# Side-chain swaps in a minibinder against a DUF1064 domain-containing protein

The target was a DUF1064 domain-containing protein.

Target sequence: MFFTRKNKYGNKKIKTANNGSFDSKLELSHYEQLLWLEKAKKIKDLQRQVSIKLAKSPKCRIVYKADFVFYDIENKEWVVMDSKGFVTDSFRLKKAWLLDNFTNFRFEIVYKNKQDVEYPYSDDGINFEDYIKNYKKL

Starting minibinder: MPFLLFFLMRMVRNKEKSRLTRRERRELVRKIYRVAAGDDEERVLGQALDLLIEVLAAMDAARARQ

The predicted pose of the binder on its target:
Amino acid sequence: MFFTRKNKYGNKKIKTANNGSFDSKLELSHYEQLLWLEKAKKIKDLQRQVSIKLAKSPKCRIVYKADFVFYDIENKEWVVMDSKGFVTDSFRLKKAWLLDNFTNFRFEIVYKNKQDVEYPYSDDGINFEDYIKNYKKL
Amino acid sequence: MPFLLFFLMRMVRNKEKSRLTRRERRELVRKIYRVAAGDDEERVLGQALDLLIEVLAAMDAARARQ
Repeated sequence: MFFTRKNKYGNKKIKTANNGSFDSKLELSHYEQLLWLEKAKKIKDLQRQVSIKLAKSPKCRIVYKADFVFYDIENKEWVVMDSKGFVTDSFRLKKAWLLDNFTNFRFEIVYKNKQDVEYPYSDDGINFEDYIKNYKKL
Repeated sequence: MPFLLFFLMRMVRNKEKSRLTRRERRELVRKIYRVAAGDDEERVLGQALDLLIEVLAAMDAARARQ
């Protein structure tokens, strides 16, 4: 069973015992860069902290919490982006679940010194554009 | 390397959408790598923003000569 939080992450996002959670500086830097790209009209519909339901059943409460979601205007595709100081087993499992269940988007993990780009495993998942256009953030 | 530089690299290397010549692309790619090699994160970000403006202007100029 995934446990997306195995110590302290569910109740204090700005302060944490590990440097990965403190990557709020890194996440803030990425947010500022994305705002510039939005101003330059290279992306649009930038959203933060988007909770993506990983299963079709409404009874399954497991989510992938994306740091950013936006539409890449130049490449004409939605992007799910995560700012990552380190990778946990829970993250790997949820990422695989996301890429297996959704389609029509690009996934980006941006680390301190590198970036990985991944695409959905197949074309027959939930269309991410339909999902995100119906998404309501509180 | 800041995410912005990865984004700029993708923009610059797209020969058809950028309308840049091979020489222009090579020069901008070199600038991206030079900025990415910097040690100070805030300075790298500032240089990346300056480079974004430069890349946009180069693409506008390339489009105008079409």

All structures and binding effects here were computed rather than measured, and experiments might show otherwise.

## L4→Y and M11→N

The first mutant carried two swaps in binder helix 1. L4 had rested against target Q33 and L37, with a backbone hydrogen bond to Q33, and M11 had touched target K42. When it came to this pair, predicted binding got worse. The mutant could not be placed reliably on the target. A bulky ring at position 4 or a shorter, polar side chain at 11 may have been responsible.

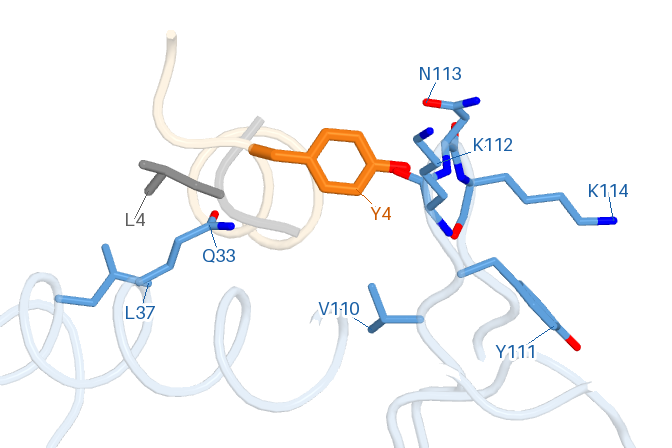
Binder L4→Y, with the old side chain gray, the new one orange, and target residues including Q33, L37 and V110 blue. These views use one predicted model apiece and draw its polar contacts as dashes; some don't hold up in repeat predictions, and the text doesn't count them.

## R10→M

R10, in binder helix 1, had formed a salt bridge with target E108 while lying near the like-charged R106. Relative to the running best, methionine seemed to disfavor complex formation in the model. Its contacts were uncertain, but an uncharged side chain cannot keep a salt bridge, and that loss probably outweighed any relief from repulsion.

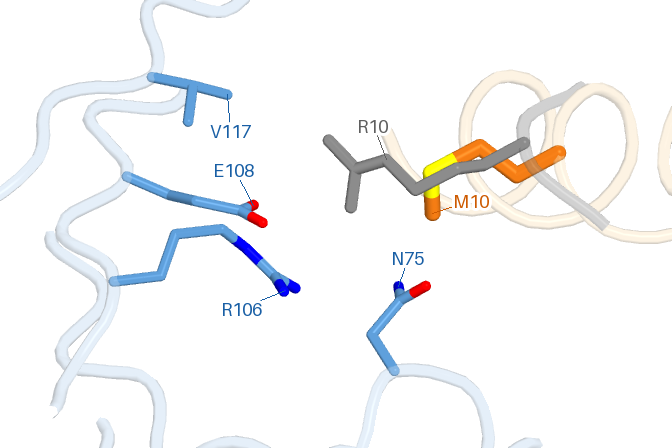
Binder R10→M with target N75, R106, E108 and V117.

## L4→K

Binder L4, the neighbor of target Q33 and L37, was next changed alone. Introducing lysine brought a decline in predicted binding. No dependable arrangement of the complex emerged, though a charged group plausibly suited the hydrocarbon surface of target L37 less well than leucine did.

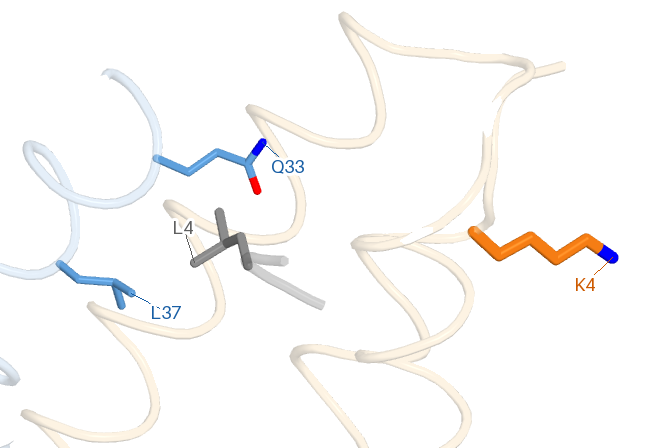
Binder L4→K, laid onto the earlier design's pose, with target Q33 and L37.

## L45→F and L49→F

In binder helix 3, L45 had touched target Q33, and L49 had leaned on target W36. Upon swapping both for phenylalanine, the complex was predicted to form less readily. Its geometry remained unresolved. Both positions stayed hydrophobic, so the size or shape of either ring may have been at fault.

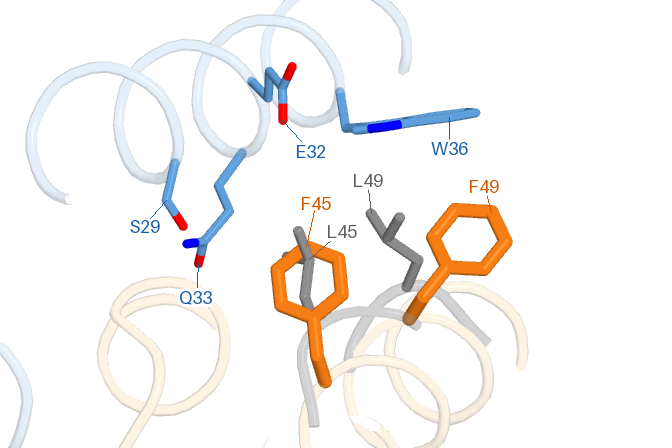
Binder L45→F and L49→F with target S29, E32, Q33 and W36.

## F7→N

F7, in binder helix 1, had nestled among target L37, K42, I43 and D72. Predicted binding strength for the asparagine mutant seemed lower than for the running best. The model settled on no clear binding mode, but a small amide would probably cover much less of this patch than a phenyl ring.

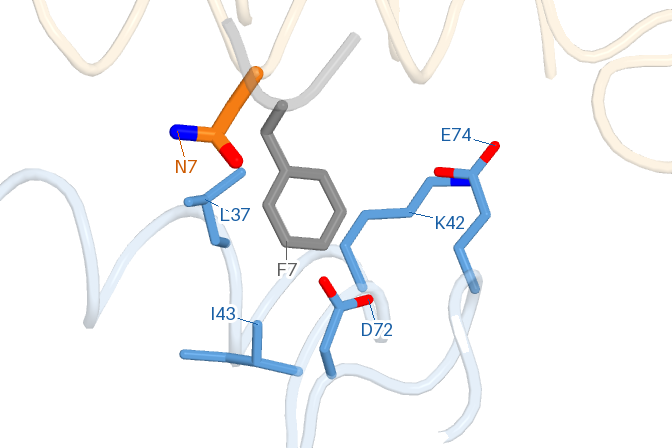
Binder F7→N with target L37, K42, I43, D72 and E74.

## F6→T

The adjacent binder residue, F6, had lain against target K114 and Q115. The model suggested that threonine hindered recognition of the target. No trustworthy contacts could be assigned. Threonine branches close to the backbone and is a poor helix former, which may have mattered here alongside the change in packing.

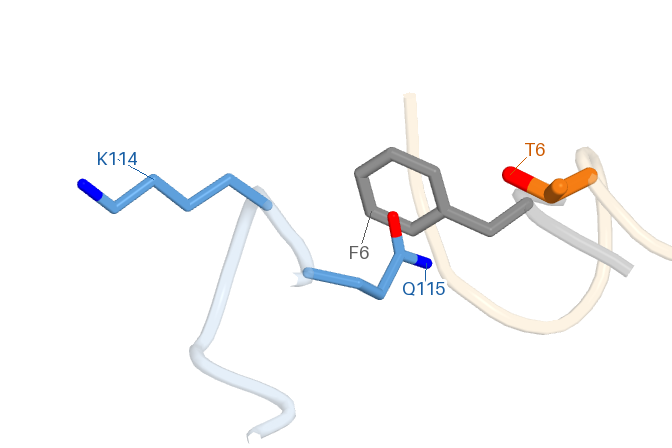
Binder F6→T with target K114 and Q115.

## F3→W and F7→V

F3, in binder helix 1, had sat among target L34, L37, M81 and V110, its backbone hydrogen-bonded to Q33. Binder F7 had covered the patch around target I43. As for these swaps, computed binding got worse, and the starting design remained the running best. The mutant's placement was doubtful. Tryptophan might have crowded one site or valine underfilled the other, but their effects could not be separated.

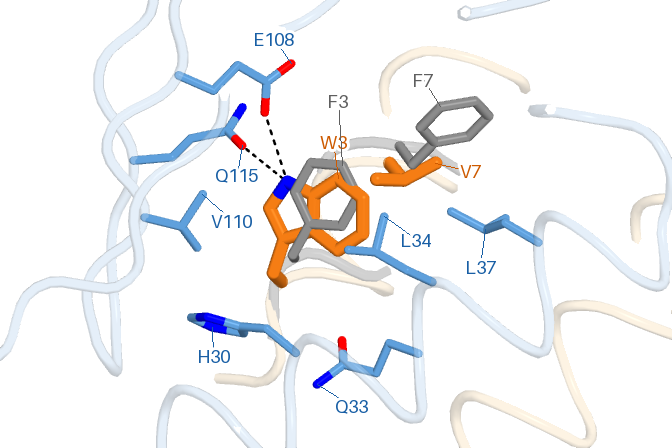
Binder F3→W and F7→V with target residues including Q33, L34, L37 and V110.

## L49→R

Binder L49, the helix 3 contact with target W36, became arginine. Relative to the running best, the swap seemed to strongly favor complex formation in the model, and it was carried forward.

R49 still lay against target W36, and binder L4 and L52 now touched that ring too. Arginine has a long hydrocarbon stem and a flat, charged tip, both of which can suit a tryptophan. The gain may have come from this pairing and from fuller enclosure of the ring.

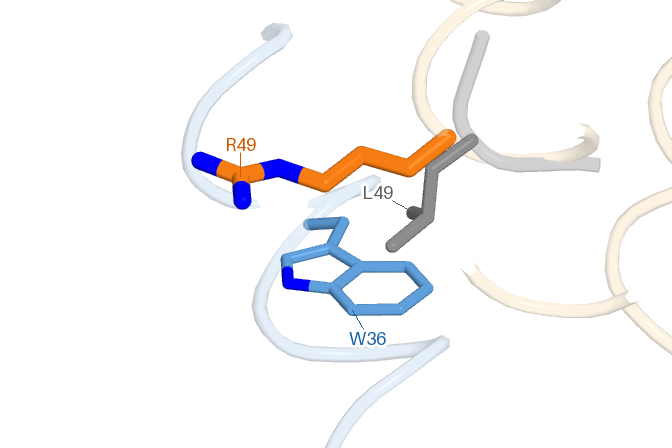
Binder L49→R with target W36.

## L4→S and K17→R

Binder L4 had by now been touching target Q33, W36 and L37, while K17, in a binder loop, hydrogen-bonded to the backbone of target E74. Introducing both swaps produced a steep decline in predicted binding.

S4 added a hydrogen bond to target Q33 but gave up W36 and L37, and binder L52 also lost W36. R17 kept the loop's hydrogen bond and touched the like-charged target K76. Lost hydrophobic packing at position 4 seemed the likelier cause, in line with the earlier L4 mutants, although this pair did not isolate it.

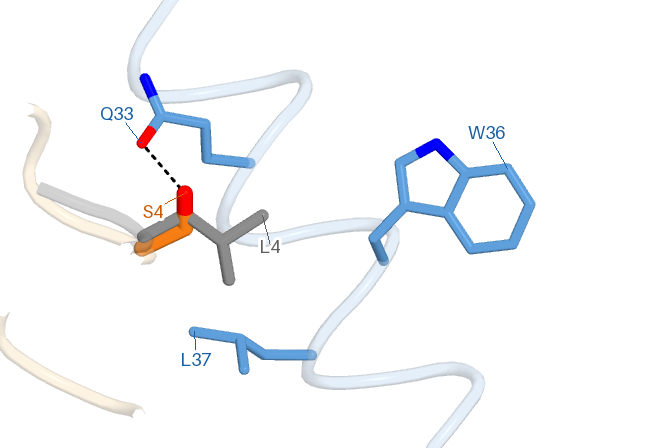
Binder L4→S with target Q33, W36 and L37.

## F3→Y

In the running best, binder F3 had contacted target L34, M81 and V110, with its backbone bonded to Q33. Upon the swap to tyrosine, the modelled complex formed about as readily, and F3 was retained.

Y3 preserved those contacts and added a hydrogen bond to target E108, while binder L52 reached target A40. The new bond may only have repaid the cost of stripping water from the hydroxyl group.

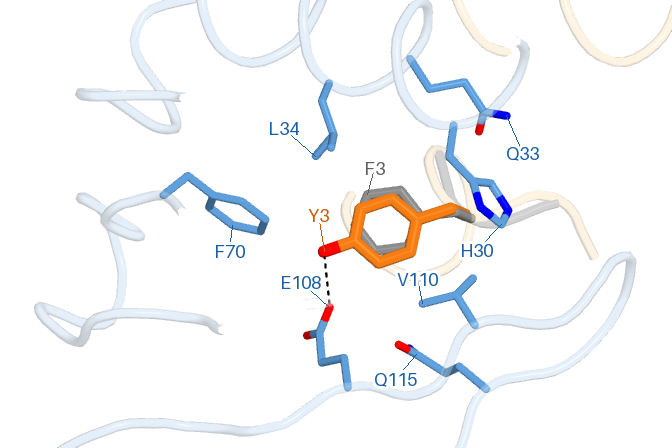
Binder F3→Y with target residues including Q33, L34, E108 and V110.

## L45→S and R49→Y

On binder helix 3, L45 had met target Q33 and R49 had met target W36. Expected binding strength for the double mutant seemed far lower than for the running best. No convincing bound structure was obtained. Serine may have removed useful packing, or tyrosine may have been a poor substitute for arginine. Aromatic rings at position 49 had appeared only alongside a swap at 45, so neither position could be blamed alone.

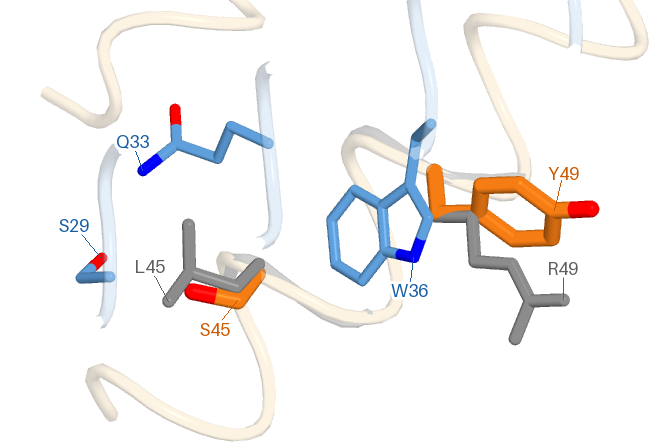
Binder R49→Y and L45→S, laid onto the earlier design's pose, with target S29, Q33 and W36.

## K17→R and L56→V

Binder loop residue K17 had bonded to the backbone of target E74, and L56, in helix 3, had only grazed target A40 and K42. The model suggested that the two swaps greatly enhanced recognition of the target, and both entered the running best.

R17 again kept the hydrogen bond and lay against target K76 despite their like charges, while V56 settled against target K42. Elsewhere, binder F3, R10 and L52 gained contact with target L37, N75 and A40, respectively, although F3 lost its backbone bond to Q33. A closer overall fit was a plausible explanation. Neither swap was tested alone, and K17→R had also been part of a much poorer mutant, so the credit belonged to the pair.

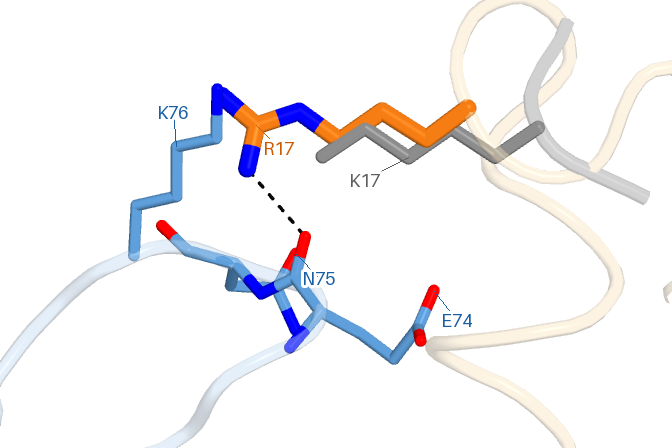
Binder K17→R with target E74, N75 and K76.

## M1→H

M1, in the binder's N-terminal loop, had made a backbone-to-backbone hydrogen bond with target N113. When it came to histidine here, predicted binding got much worse.

The backbone bond moved to target K112. Binder F3 regained its hydrogen bond to target Q33 but lost its packing against Q33 and L37, and binder L45 picked up target W36. The shifted terminus may have unseated the beginning of helix 1, though these mixed changes did not clearly explain so large a drop.

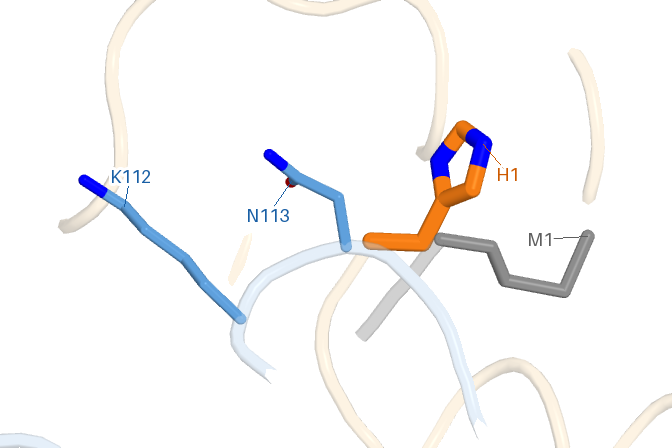
Binder M1→H with target K112 and N113.

## R10→E and E41→F

Binder R10 had paired with target E108 and touched N75 and R106. E41, in binder helix 3, had formed a salt bridge with target K112. Relative to the running best, these swaps seemed to strongly disfavor the computed complex. The new contacts could not be established, but neither replacement could sustain its predecessor's salt bridge, and glutamate at position 10 might also have repelled target E108.

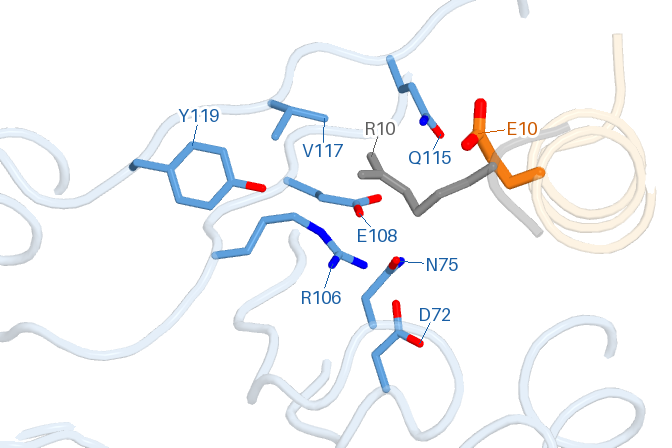
Binder R10→E with target residues including D72, N75, R106 and E108.

## F6→S

Binder F6 had continued to rest on target K114 and Q115. Introducing serine gave essentially no shift in predicted binding, and F6 stayed.

S6 hydrogen-bonded to target Q115, as did the backbone of binder M1. Binder E41 gained packing against target K112, while R10 lost its packing against target N75 and R106. Polar contacts apparently compensated for the missing ring. Threonine's earlier setback may therefore have reflected its branching, or the different design in which it was tried.

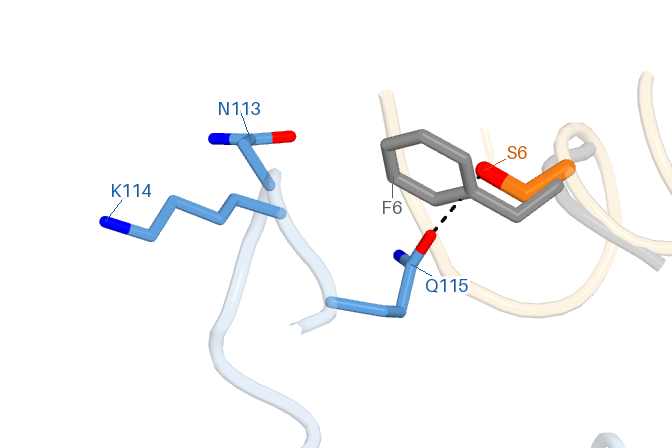
Binder F6→S with target N113, K114 and Q115.

## R10→K and R63→L

Binder R10 had bridged to target E108, and R63, in helix 3, had formed a salt bridge with target E74 near the like-charged K42. Upon these swaps, the complex formed less readily in the model, and neither was kept.

K10 remained near target R106 but lost the salt bridge and packing, and L63 made no lasting contact. Binder R17 also lost its packing against target K76. Positive charge alone seemed insufficient to hold target E108, perhaps because lysine lacks arginine's reach, but either missing bridge could have caused the decline.

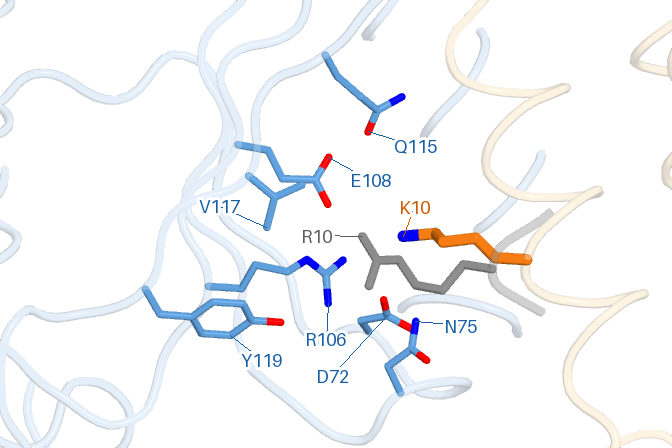
Binder R10→K with target residues including N75, R106 and E108.

## What this target wanted from a binder

The best design overall carried L49→R, K17→R and L56→V. It was predicted to bind far better than the start, and its interface was modelled with confidence.

Final sequence: MPFLLFFLMRMVRNKERSRLTRRERRELVRKIYRVAAGDDEERVLGQARDLLIEVVAAMDAARARQ

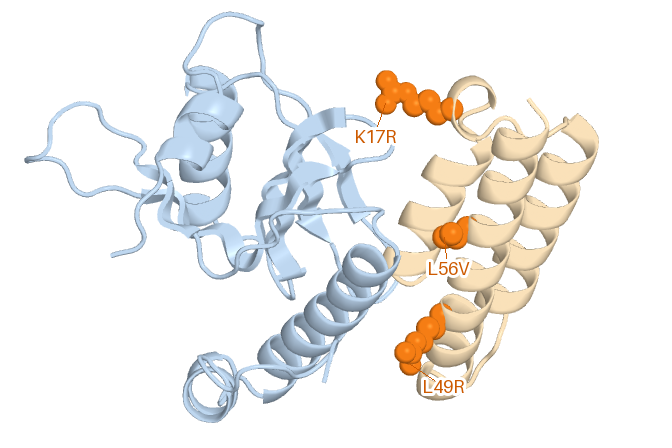
The whole final complex, with the target pale blue, the binder pale orange, and side chains that differ from the start as orange spheres.

The predictions favored a hydrophobic face on binder helix 1, with F3, L4 and F7 gathered around target L37 and its neighbors. Tyrosine was tolerated at position 3, as was serine at 6. On helix 3, they favored arginine at 49 against target W36, supported by leucines at 4 and 52, with L45 retained beside target Q33. Binder R17 and V56 were favored as a pair.

Around this core, the preferred design kept salt bridges from binder R10, E41 and R63 to target E108, K112 and E74, respectively, although only R10 was tested alone. Single swaps argued against histidine at 1, lysine at 4, threonine at 6, asparagine at 7 and methionine at 10. More broadly, the predictions favored preserving core packing and existing charge pairs, while extra hydrogen bonds brought no evident gain.